Nanobody mutations against Buchnera aphidicola TusD

The target is TusD, a subunit of a sulfurtransferase complex from Buchnera aphidicola. Its binding site combines a helix, several strands and the adjoining loops.

Target sequence: MKFTIIVSSGIEKQGLISAYLFSYHLLKLKHKLIGVFFYSEGVLNSNSMILKKEKKLDVICKWEFLSNKFHFPLHICSNAGLRKGILSNVDAGILGFQEGNLRNSFQYSGLSEWFALVSKCDRMIHF

Starting nanobody sequence: QVQLQESGGGLVQAGGSLRLSCAASGNVSSIFIMGWYRQAPGKEREFVAAIMRDGGTGYADSVKGRFTISRDNAKNTVYLQMNSLKPEDTAVYYCASDMPNYWGQGTQVTVSS

The predicted pose of the binder on its target:
């Protein structure tokens, strides 16, 4: 089956961990993950400047490893990201900052682009 | 369980308007996303418009400026206002959500030239 996943859960929330475990298991079962989309509070997970108290429990690093190994994109909602202070290097430059705080493994996506990807999947799951 | 019911389809002349409705029932408090997809005969299903619980919206390029999606949270209903309709908009329109049975049953929209 082909899946898309939305994560609206913020930093170090159970929903983020549950989404990761679900994604890990579906990939182990040879299903396809078309992409993961971070929205609302979920966009904060892409902040490169967040201090992690327990590095060995850093769920975002686990997400990045999984995304790289199984070749699926990590998207954040561009509008939600901008509203919550997540800036690409391009946007940061436009606003007069030296650099952005969007983790390199994440890429901006609009709601329209994401919903178009959903048309290609069998299941859409929200955490 | 969530059930989705589409309504408002029909036959309309090119340039005309229709308003589609999608009413959700059941465990509606867990719905985060509702939207519309369409499928014309012999073609693949394509995205039309969708709305998030917080009001964020997305539209396919082919309908931007002509279609407007909105949500009435009190009625758990999503509306698609379709203006300036074209024959190319002819399709079965499906309501979808992030709950089980992702797709609704569909409502036919036919735009005559």
């Amino acid at each position: 089956m082909k899946f898309t996943i939305i994560v609206s859960s913020g930093i170090e929330k159970q929903g983020l961990i549950s989404a990761y475990l679900f994604s890990y298991h579906l990939l182990k079962l040879k299903h396809k993950l078309i992409g993961v989309f971070f929205y609302s509070e979920g966009v904060l997970n892409s902040n490169s400047m967040i201090l992690k108290k327990e590095k060995k429990l850093d769920v975002i690093c686990k997400w990045e490893f999984l995304s790289n190994k199984f070749h699926f994109p990590l998207h954040i909602c561009s509008n939600a990201g901008l509203r919550k202070g997540i800036l690409s290097n391009v946007d940061a430059g436009i606003l007069g900052f030296q650099e952005g705080n969007l983790r390199n493994s994440f890429q901006y996506s609009g709601l329209s682009e994401w919903f178009a990807l959903v048309s290609k999947c069998d299941r859409m799951i929200h955490f | 369980q969530v059930q989705l019911q589409e309504s408002g389809g029909g036959l309309v002349q090119a340039g005309g308007s229709l308003r589609l409705s999608c009413a959700a029932s059941g465990n509606v408090s867990s719905i985060f996303i509702m939207g519309w997809y369409r499928q014309a005969p012999g073609k693949e299903r394509e995205f039309v418009a969708a709305i998030m619980r917080d009001g964020g919206t997305g539209y396919a390029d082919s309908v931007k400026g002509r279609f407007t999606i909105s949500r009435d949270n009190a009625k758990n209903t999503v509306y698609l206002q379709m203006n300036s309709l074209k024959p190319e908009d002819t399709a079965v329109y499906y309501c979808a959500s992030d709950m089980p049975n992702y797709w609704g049953q569909g409502t036919q929209v036919t735009v005559s030239s």

The site includes TusD's helical Leu111, Ser112, Phe115 and Val118, its strand residues Ile6, Phe37, Tyr39, Arg123, Met124 and His126, and the loop from Ser119 to Asp122. Numbering is sequential along each chain and follows no antibody scheme. Every structure and binding outcome here is computed, not measured. Mutations are always in the nanobody, and each variant is built on and compared with the current lead, initially the starting sequence.

What does Gly58Asn do in CDR2, where the glycine grazes TusD's Leu111 and Ser112? Computed binding drops sharply, and the variant has no reliable placement on the target. The position may lack room for a side chain, or need a backbone shape that glycine adopts most easily.

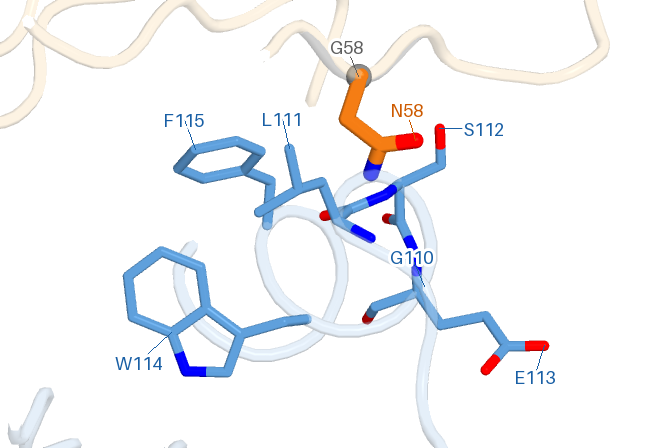
Gly58Asn overlaid on the earlier pose near TusD's Leu111, Ser112 and Phe115, with the old side chain gray, the new one orange and target residues blue. In every panel, a dashed line is a polar contact in that particular model; the discussion ignores those that don't recur across predictions.

Asp54 rests against TusD's Tyr39 and hydrogen-bonds to it, Gly58 skims the target helix, and CDR3's Ser97 brushes the target's Met124. How do Asp54Leu, Gly58Ala and Ser97Ala fare together? They are predicted to be strongly deleterious, leaving the binding mode uncertain. Leucine cannot supply a side-chain hydrogen bond, though the loss of Gly58 could also be responsible.

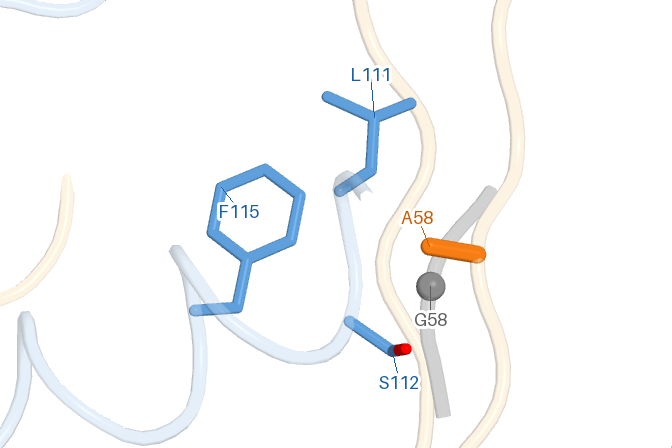
Gly58Ala with TusD's Leu111, Ser112 and Phe115.

What about Phe32Tyr, Gly56Pro and Ser97Leu? Phe32 in CDR1 lies against TusD's Tyr39 and His126, Gly56 lightly touches its Tyr39 and Leu111, and Ser97 is peripheral. The variant is a much poorer predicted binder, with no dependable complex. Proline may distort the CDR2 turn, but its effect is not isolated.

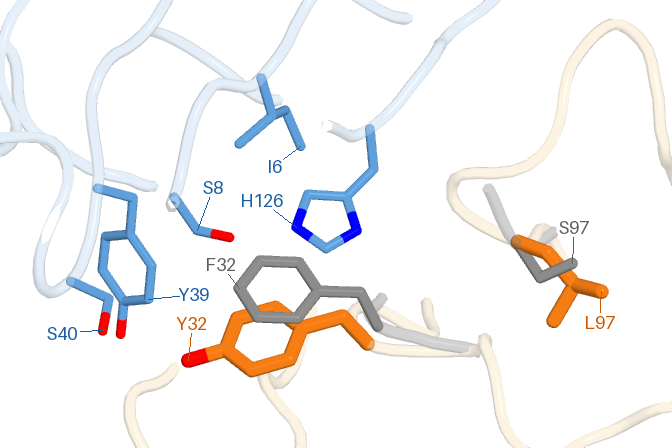
Phe32Tyr and Ser97Leu overlaid on the earlier pose near TusD's Ile6, Tyr39 and His126.

Ala50 sits against TusD's Phe115, and Met52 spans its Tyr39, Leu111 and Phe115. What follows from Ala50Val and Met52Val, combined with Phe32Tyr? Computed binding falls steeply and the docking becomes uncertain. Valine is short and branches near the backbone, so it may lack methionine's reach across this hydrophobic patch.

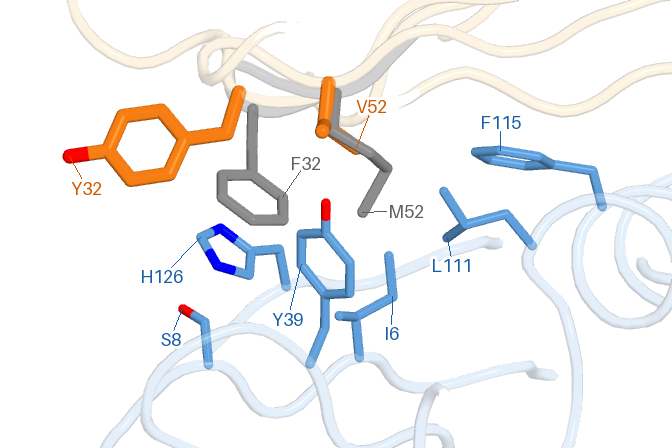
Phe32Tyr and Met52Val overlaid on the earlier pose near TusD's Tyr39, Leu111, Phe115 and His126.

How does the interface respond to Ile33Met, Ala50Pro and Ser97Ile? Ile33 contacts TusD's Ile6, Phe115 and Met124, Ala50 meets the same Phe115, and Ser97 just reaches Met124. The set is predicted to be neutral and is not kept. Met33 lies against the target's Trp114 and Phe115, Pro50 retains Phe115, and Ile97 makes no lasting contact. The binder's Phe32, Met99 and Pro100 gain contacts, while its Tyr37 loses a hydrogen bond to the Phe115 backbone, so gains and losses may cancel.

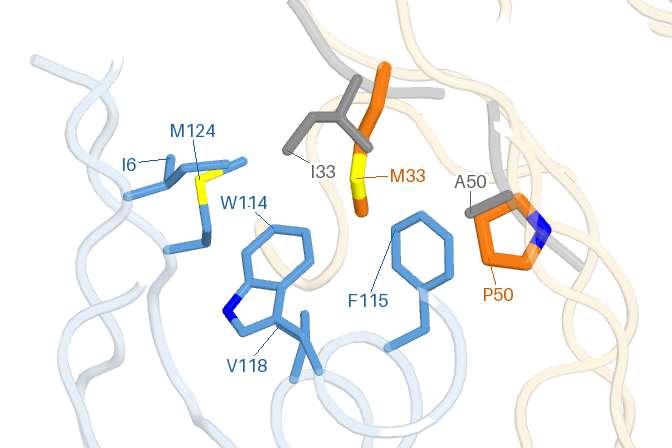
Ile33Met and Ala50Pro with TusD's Ile6, Trp114, Phe115 and Met124.

Ala50 and Met52 both touch TusD's Phe115, and Gly58 borders the same helix. What is the effect of Ala50Ile, Met52Trp and Gly58Leu? The combination is computed to be highly unfavorable, and no trustworthy pose emerges. Every replacement adds bulk, which may crowd CDR2 against the helix.

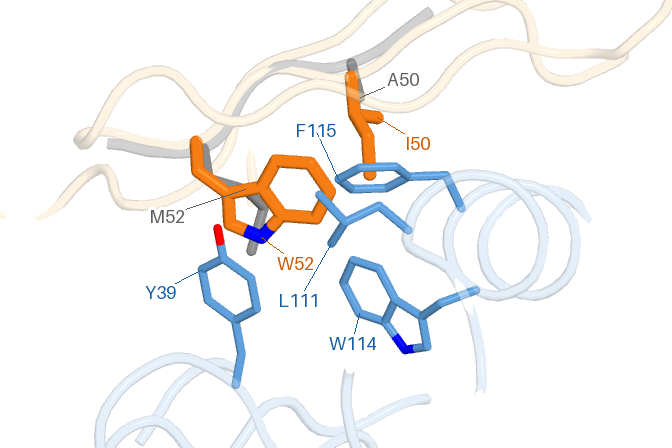
Met52Trp and Ala50Ile overlaid on the earlier pose near TusD's Tyr39, Leu111 and Phe115.

What happens with Tyr102Val, at a CDR3 position that has no persistent contact with TusD? Computed binding goes far down, and the nanobody cannot be placed reliably. Target contacts do not explain this, although the tyrosine might support the shape of CDR3.

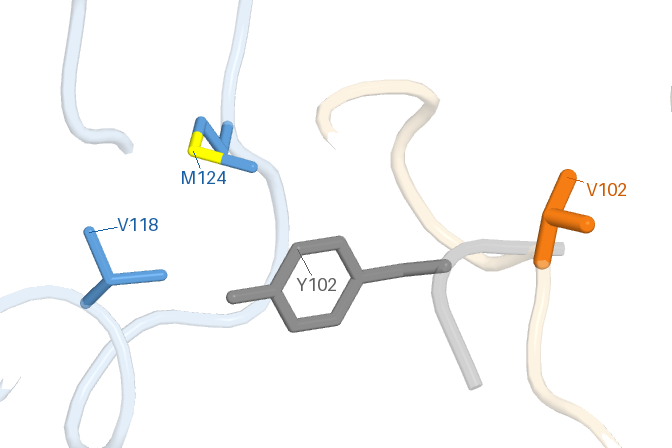
Tyr102Val overlaid on the earlier pose near TusD's Val118 and Met124.

Phe32 leans on TusD's Tyr39 and His126, Thr57 grazes its Leu111, and Asn101 has no regular partner on the target. How do Phe32Leu, Thr57Ala and Asn101Asp perform? The variant is a far poorer predicted binder with an unresolved pose. An added negative charge in CDR3 is one possible cause, but the original contacts do not settle the matter.

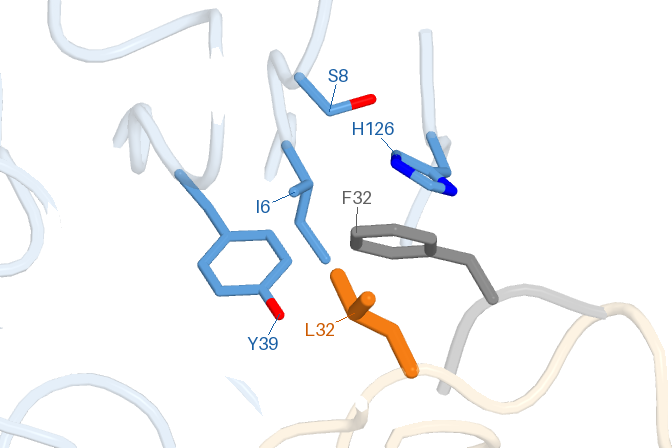
Phe32Leu with TusD's Ile6, Tyr39 and His126.

What comes of Ile33Gln, Gly58Asp and Tyr59Phe? Ile33 sits among TusD's Ile6, Phe115 and Met124, Gly58 skims the helix, and the backbone of Tyr59 hydrogen-bonds to the target's Ser112. Together they are predicted to be very deleterious, with no well-defined complex. Glutamine brings a polar amide into hydrophobic surroundings, and Gly58 is again replaced, so either could account for it.

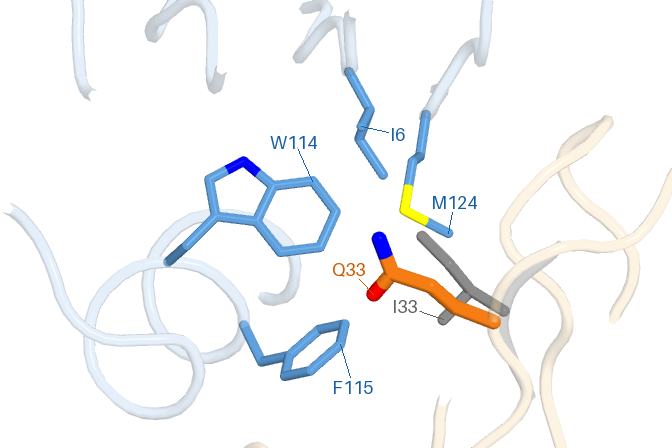
Ile33Gln overlaid on the earlier pose near TusD's Ile6, Phe115 and Met124.

Asp98 in CDR3 lies against TusD's Met124 and His126, while Gly58 and Tyr59 adjoin its Ser112. Where do Gly58Leu, Tyr59Phe and Asp98Leu take the design? Computed binding declines severely and the orientation is uncertain. Loss of the glycine could be enough, so this says little about leucine at position 98.

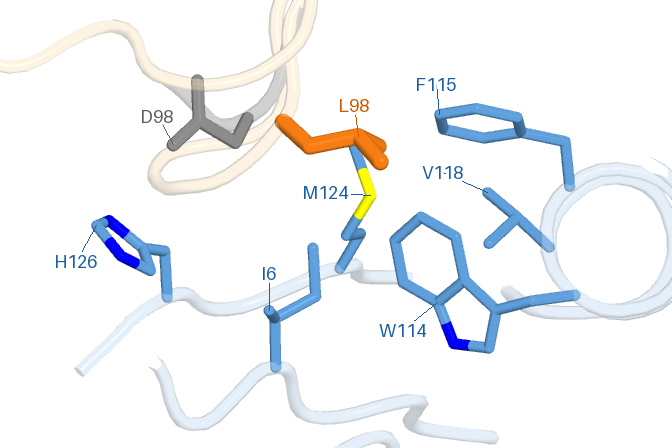
Asp98Leu overlaid on the earlier pose near TusD's Phe115, Met124 and His126.

How do Phe32Tyr, Met52Leu and Tyr59Leu compare with the current lead? Phe32 and Met52 both contact TusD's Tyr39, and Tyr59 bonds through its backbone to the target's Ser112. They are computed to be strongly unfavorable, with no settled binding mode. Branched leucine may fit the patch less well than flexible methionine, though the other mutations could contribute.

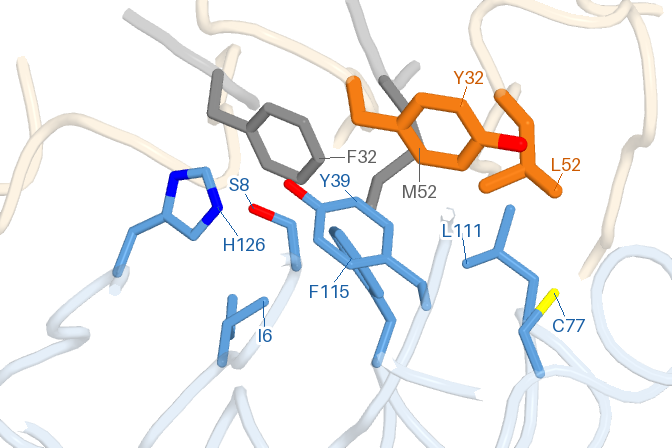
Met52Leu and Phe32Tyr with TusD's Tyr39, Leu111, Phe115 and His126.

What results from Phe32Leu, Thr57Ala and Asp98Asn? Phe32 touches TusD's Tyr39 and His126, Thr57 brushes its Leu111, and Asp98 meets its Met124 and His126. The variant is a better predicted binder and becomes the current lead, carrying all three mutations forward.

Leu32 contacts the target's Ile6 and His126, Ala57 grazes Leu111 and Phe115, and Asn98 keeps Met124. The binder's Pro100 now touches Met124, and its Asn101 hydrogen-bonds to that residue's backbone. Lost are the binder's Ile33 contact with Ile6, Phe47 contact with Ser112 and Tyr37 bond to Phe115. The earlier Leu32 and Ala57 variant differs only in having aspartates at 98 and 101, which suggests that neutral amides suit this stretch of CDR3 better.

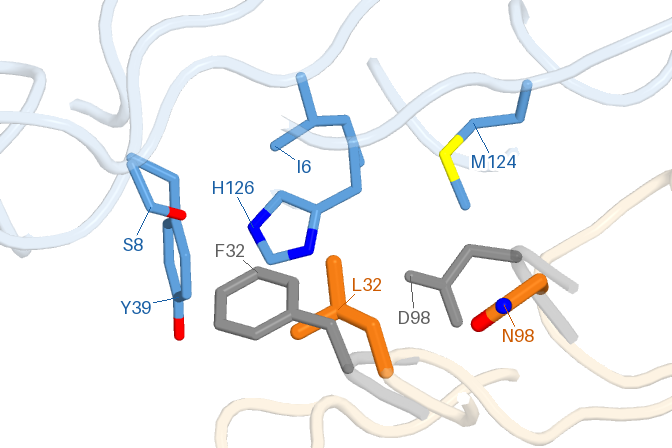
Phe32Leu and Asp98Asn with TusD's Ile6, Tyr39, Met124 and His126.

Tyr59 still hydrogen-bonds through its backbone to TusD's Ser112. What does Tyr59Glu do alone? It is predicted to be beneficial and enters the current lead. Glu59 keeps the bond, which does not require a particular side chain. Elsewhere, the binder's Phe47 gains the target's Ser119, and Met99 gains Phe115 and Val118. The benefit may be indirect, since glutamate itself adds no contact.

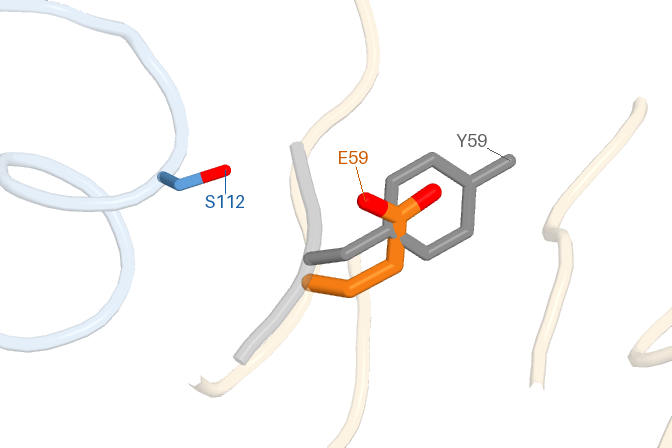
Tyr59Glu with TusD's Ser112.

Ile33 now contacts TusD's Phe115 and Met124, while Gly56 and Gly58 lightly touch the target around Phe115. What do Ile33Ala, Gly56Pro and Gly58Leu bring? Computed binding goes down heavily, without a credible pose. Alanine probably leaves a hydrophobic gap, and replacing both glycines may strain CDR2.

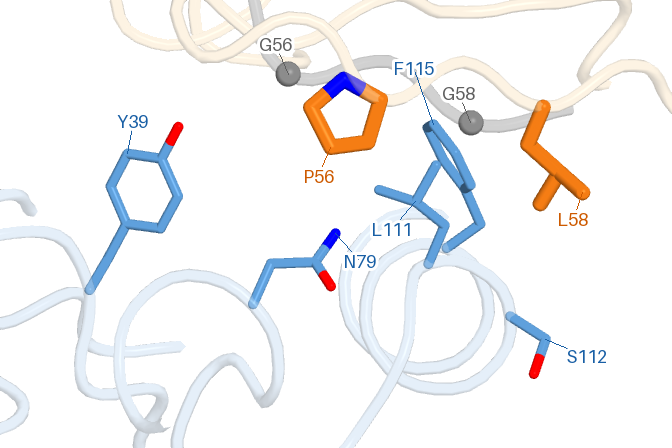
Gly58Leu and Gly56Pro with TusD's Tyr39, Leu111, Ser112 and Phe115.

What is the outcome of Leu32Tyr, Glu59Tyr and Pro100Arg? Leu32 touches TusD's Ile6 and His126, Glu59 bonds to its Ser112, and Pro100 rests on its Val118, Cys121, Arg123 and Met124. The set is computed to be favorable and gives the new current lead, with tyrosine restored at 59.

Tyr32 adds the target's Tyr39 to leucine's contacts, and Tyr59 retains the backbone bond. Arg100 hydrogen-bonds to the backbone of TusD's Ser119 and lies along Lys120. The binder's Glu44 forms a salt bridge with that lysine and its Met52 reaches Ile6 and Phe37, while its Phe47 loses Ala116. Closer engagement of the target loop may explain the gain, but no mutation can be credited alone. Tyr32 is evidently acceptable here, so its earlier showings may reflect the accompanying mutations or the background.

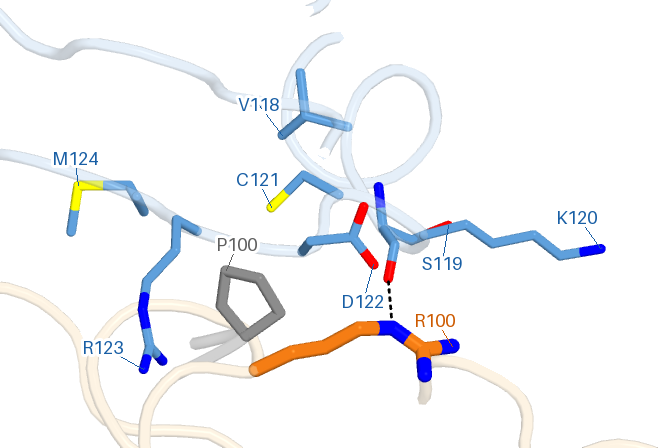
Pro100Arg with TusD's Val118, Ser119, Lys120, Cys121 and Met124.

Arg100 bonds to the backbone of TusD's Ser119 and lies against its Lys120. How does Arg100Trp compare? It is a poorer predicted binder, so arginine stays. Trp100 keeps both interactions and adds contact with the target's Val118 and Cys121, but the binder's Met99 loses Cys121. The rigid ring may displace its neighbor, so wider contact at one position need not improve the whole interface.

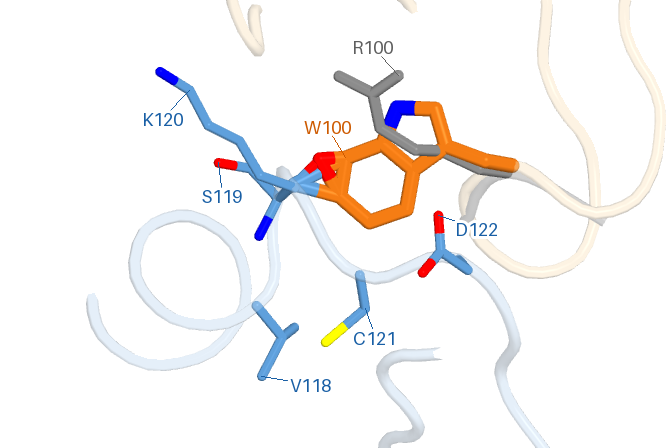
Arg100Trp with TusD's Val118, Ser119, Lys120 and Cys121.

What do Ala50Gln, Met99Glu and Arg100Ser do? Ala50 meets TusD's Phe115, Met99 nestles among its Phe115, Val118, Cys121 and Met124, and Arg100 engages its loop. They are predicted to be severely deleterious, leaving no reliable complex. Burying a charge in place of Met99 is probably costly, and glutamine may be too large and polar for position 50.

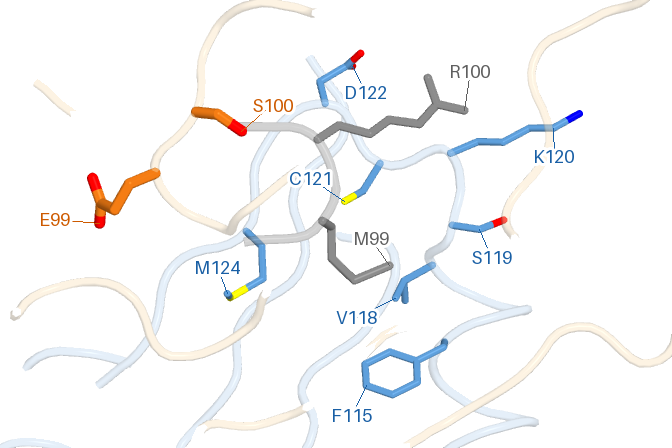
Met99Glu and Arg100Ser overlaid on the earlier pose near TusD's Phe115, Val118, Ser119 and Met124.

Ala50 rests on TusD's Phe115, Ile51 just touches it, and Tyr59 bonds to the target's Ser112. How do Ala50Pro, Ile51Met and Tyr59Asp fare? Computed binding falls a long way and the pose is uncertain. Pro50 was tolerated in another combination and an acid at 59 was predicted to help, so Met51 or the combination may disturb CDR2. The contacts alone do not explain it.

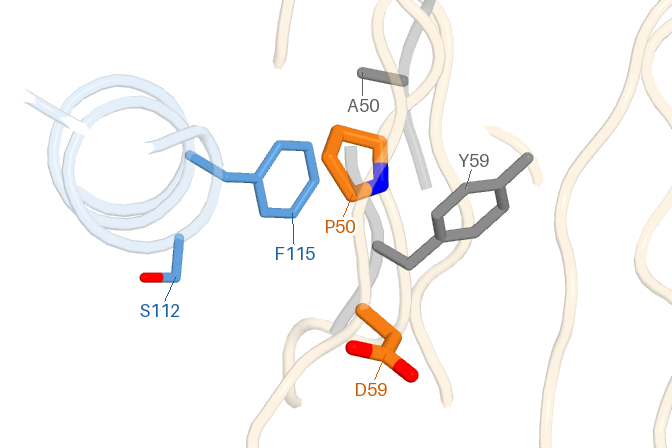
Ala50Pro and Tyr59Asp with TusD's Ser112 and Phe115.

What about Arg53Phe, Gly56Tyr and Asn98Ser? Arg53 grazes TusD's His126, Gly56 brushes its Tyr39 and Leu111, and Asn98 contacts its Met124. The variant is a much poorer predicted binder, with no convincing placement. New aromatic rings may crowd the CDR2 turn, although serine could also loosen the contact with Met124.

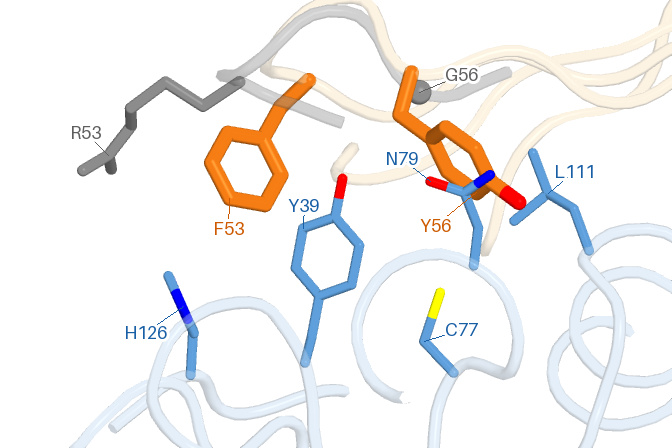
Gly56Tyr and Arg53Phe overlaid on the earlier pose near TusD's Tyr39, Leu111 and His126.

The best design overall is the lead that introduced Arg100. It differs from the start by Phe32Tyr, Thr57Ala, Asp98Asn and Pro100Arg, and is a far better predicted binder with a confidently modelled interface.

Final nanobody sequence: QVQLQESGGGLVQAGGSLRLSCAASGNVSSIYIMGWYRQAPGKEREFVAAIMRDGGAGYADSVKGRFTISRDNAKNTVYLQMNSLKPEDTAVYYCASNMRNYWGQGTQVTVSS

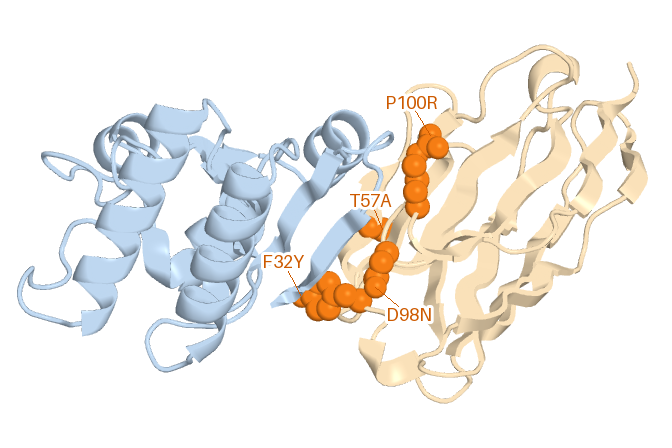
The whole final complex, with TusD pale blue, the nanobody pale orange and side chains that differ from the start as orange spheres.

The predictions favor hydrophobic coverage of TusD's Ile6, Phe115 and Met124. The binder supplies it with Ile33 and the flexible Met52 and Met99, supported by Phe47 and a compact Ala50 against Phe115. Its Tyr32 spans the target's Ile6, Tyr39 and His126, though leucine is also tolerated there.

Around this patch, the predictions favor polar partners. The binder's Asp54 hydrogen-bonds to TusD's Tyr39, and its backbone at 59 bonds to Ser112 with either tyrosine or glutamate. Its Tyr37 and Arg100 bond to the Ser119 backbone, Glu44 pairs with Lys120, and the neutral Asn98 and Asn101 sit against Met124.

The clearest things to avoid, each computed to be unfavorable alone, are asparagine in place of Gly58, tryptophan at 100 and valine in place of Tyr102. Every other replacement of Gly58 also came with much poorer predicted binding. With less certainty, because these were changed only in combination, the predictions favor keeping Gly56 and Met52, and avoiding polar side chains at 33, 50 and 99 and paired acids at 98 and 101.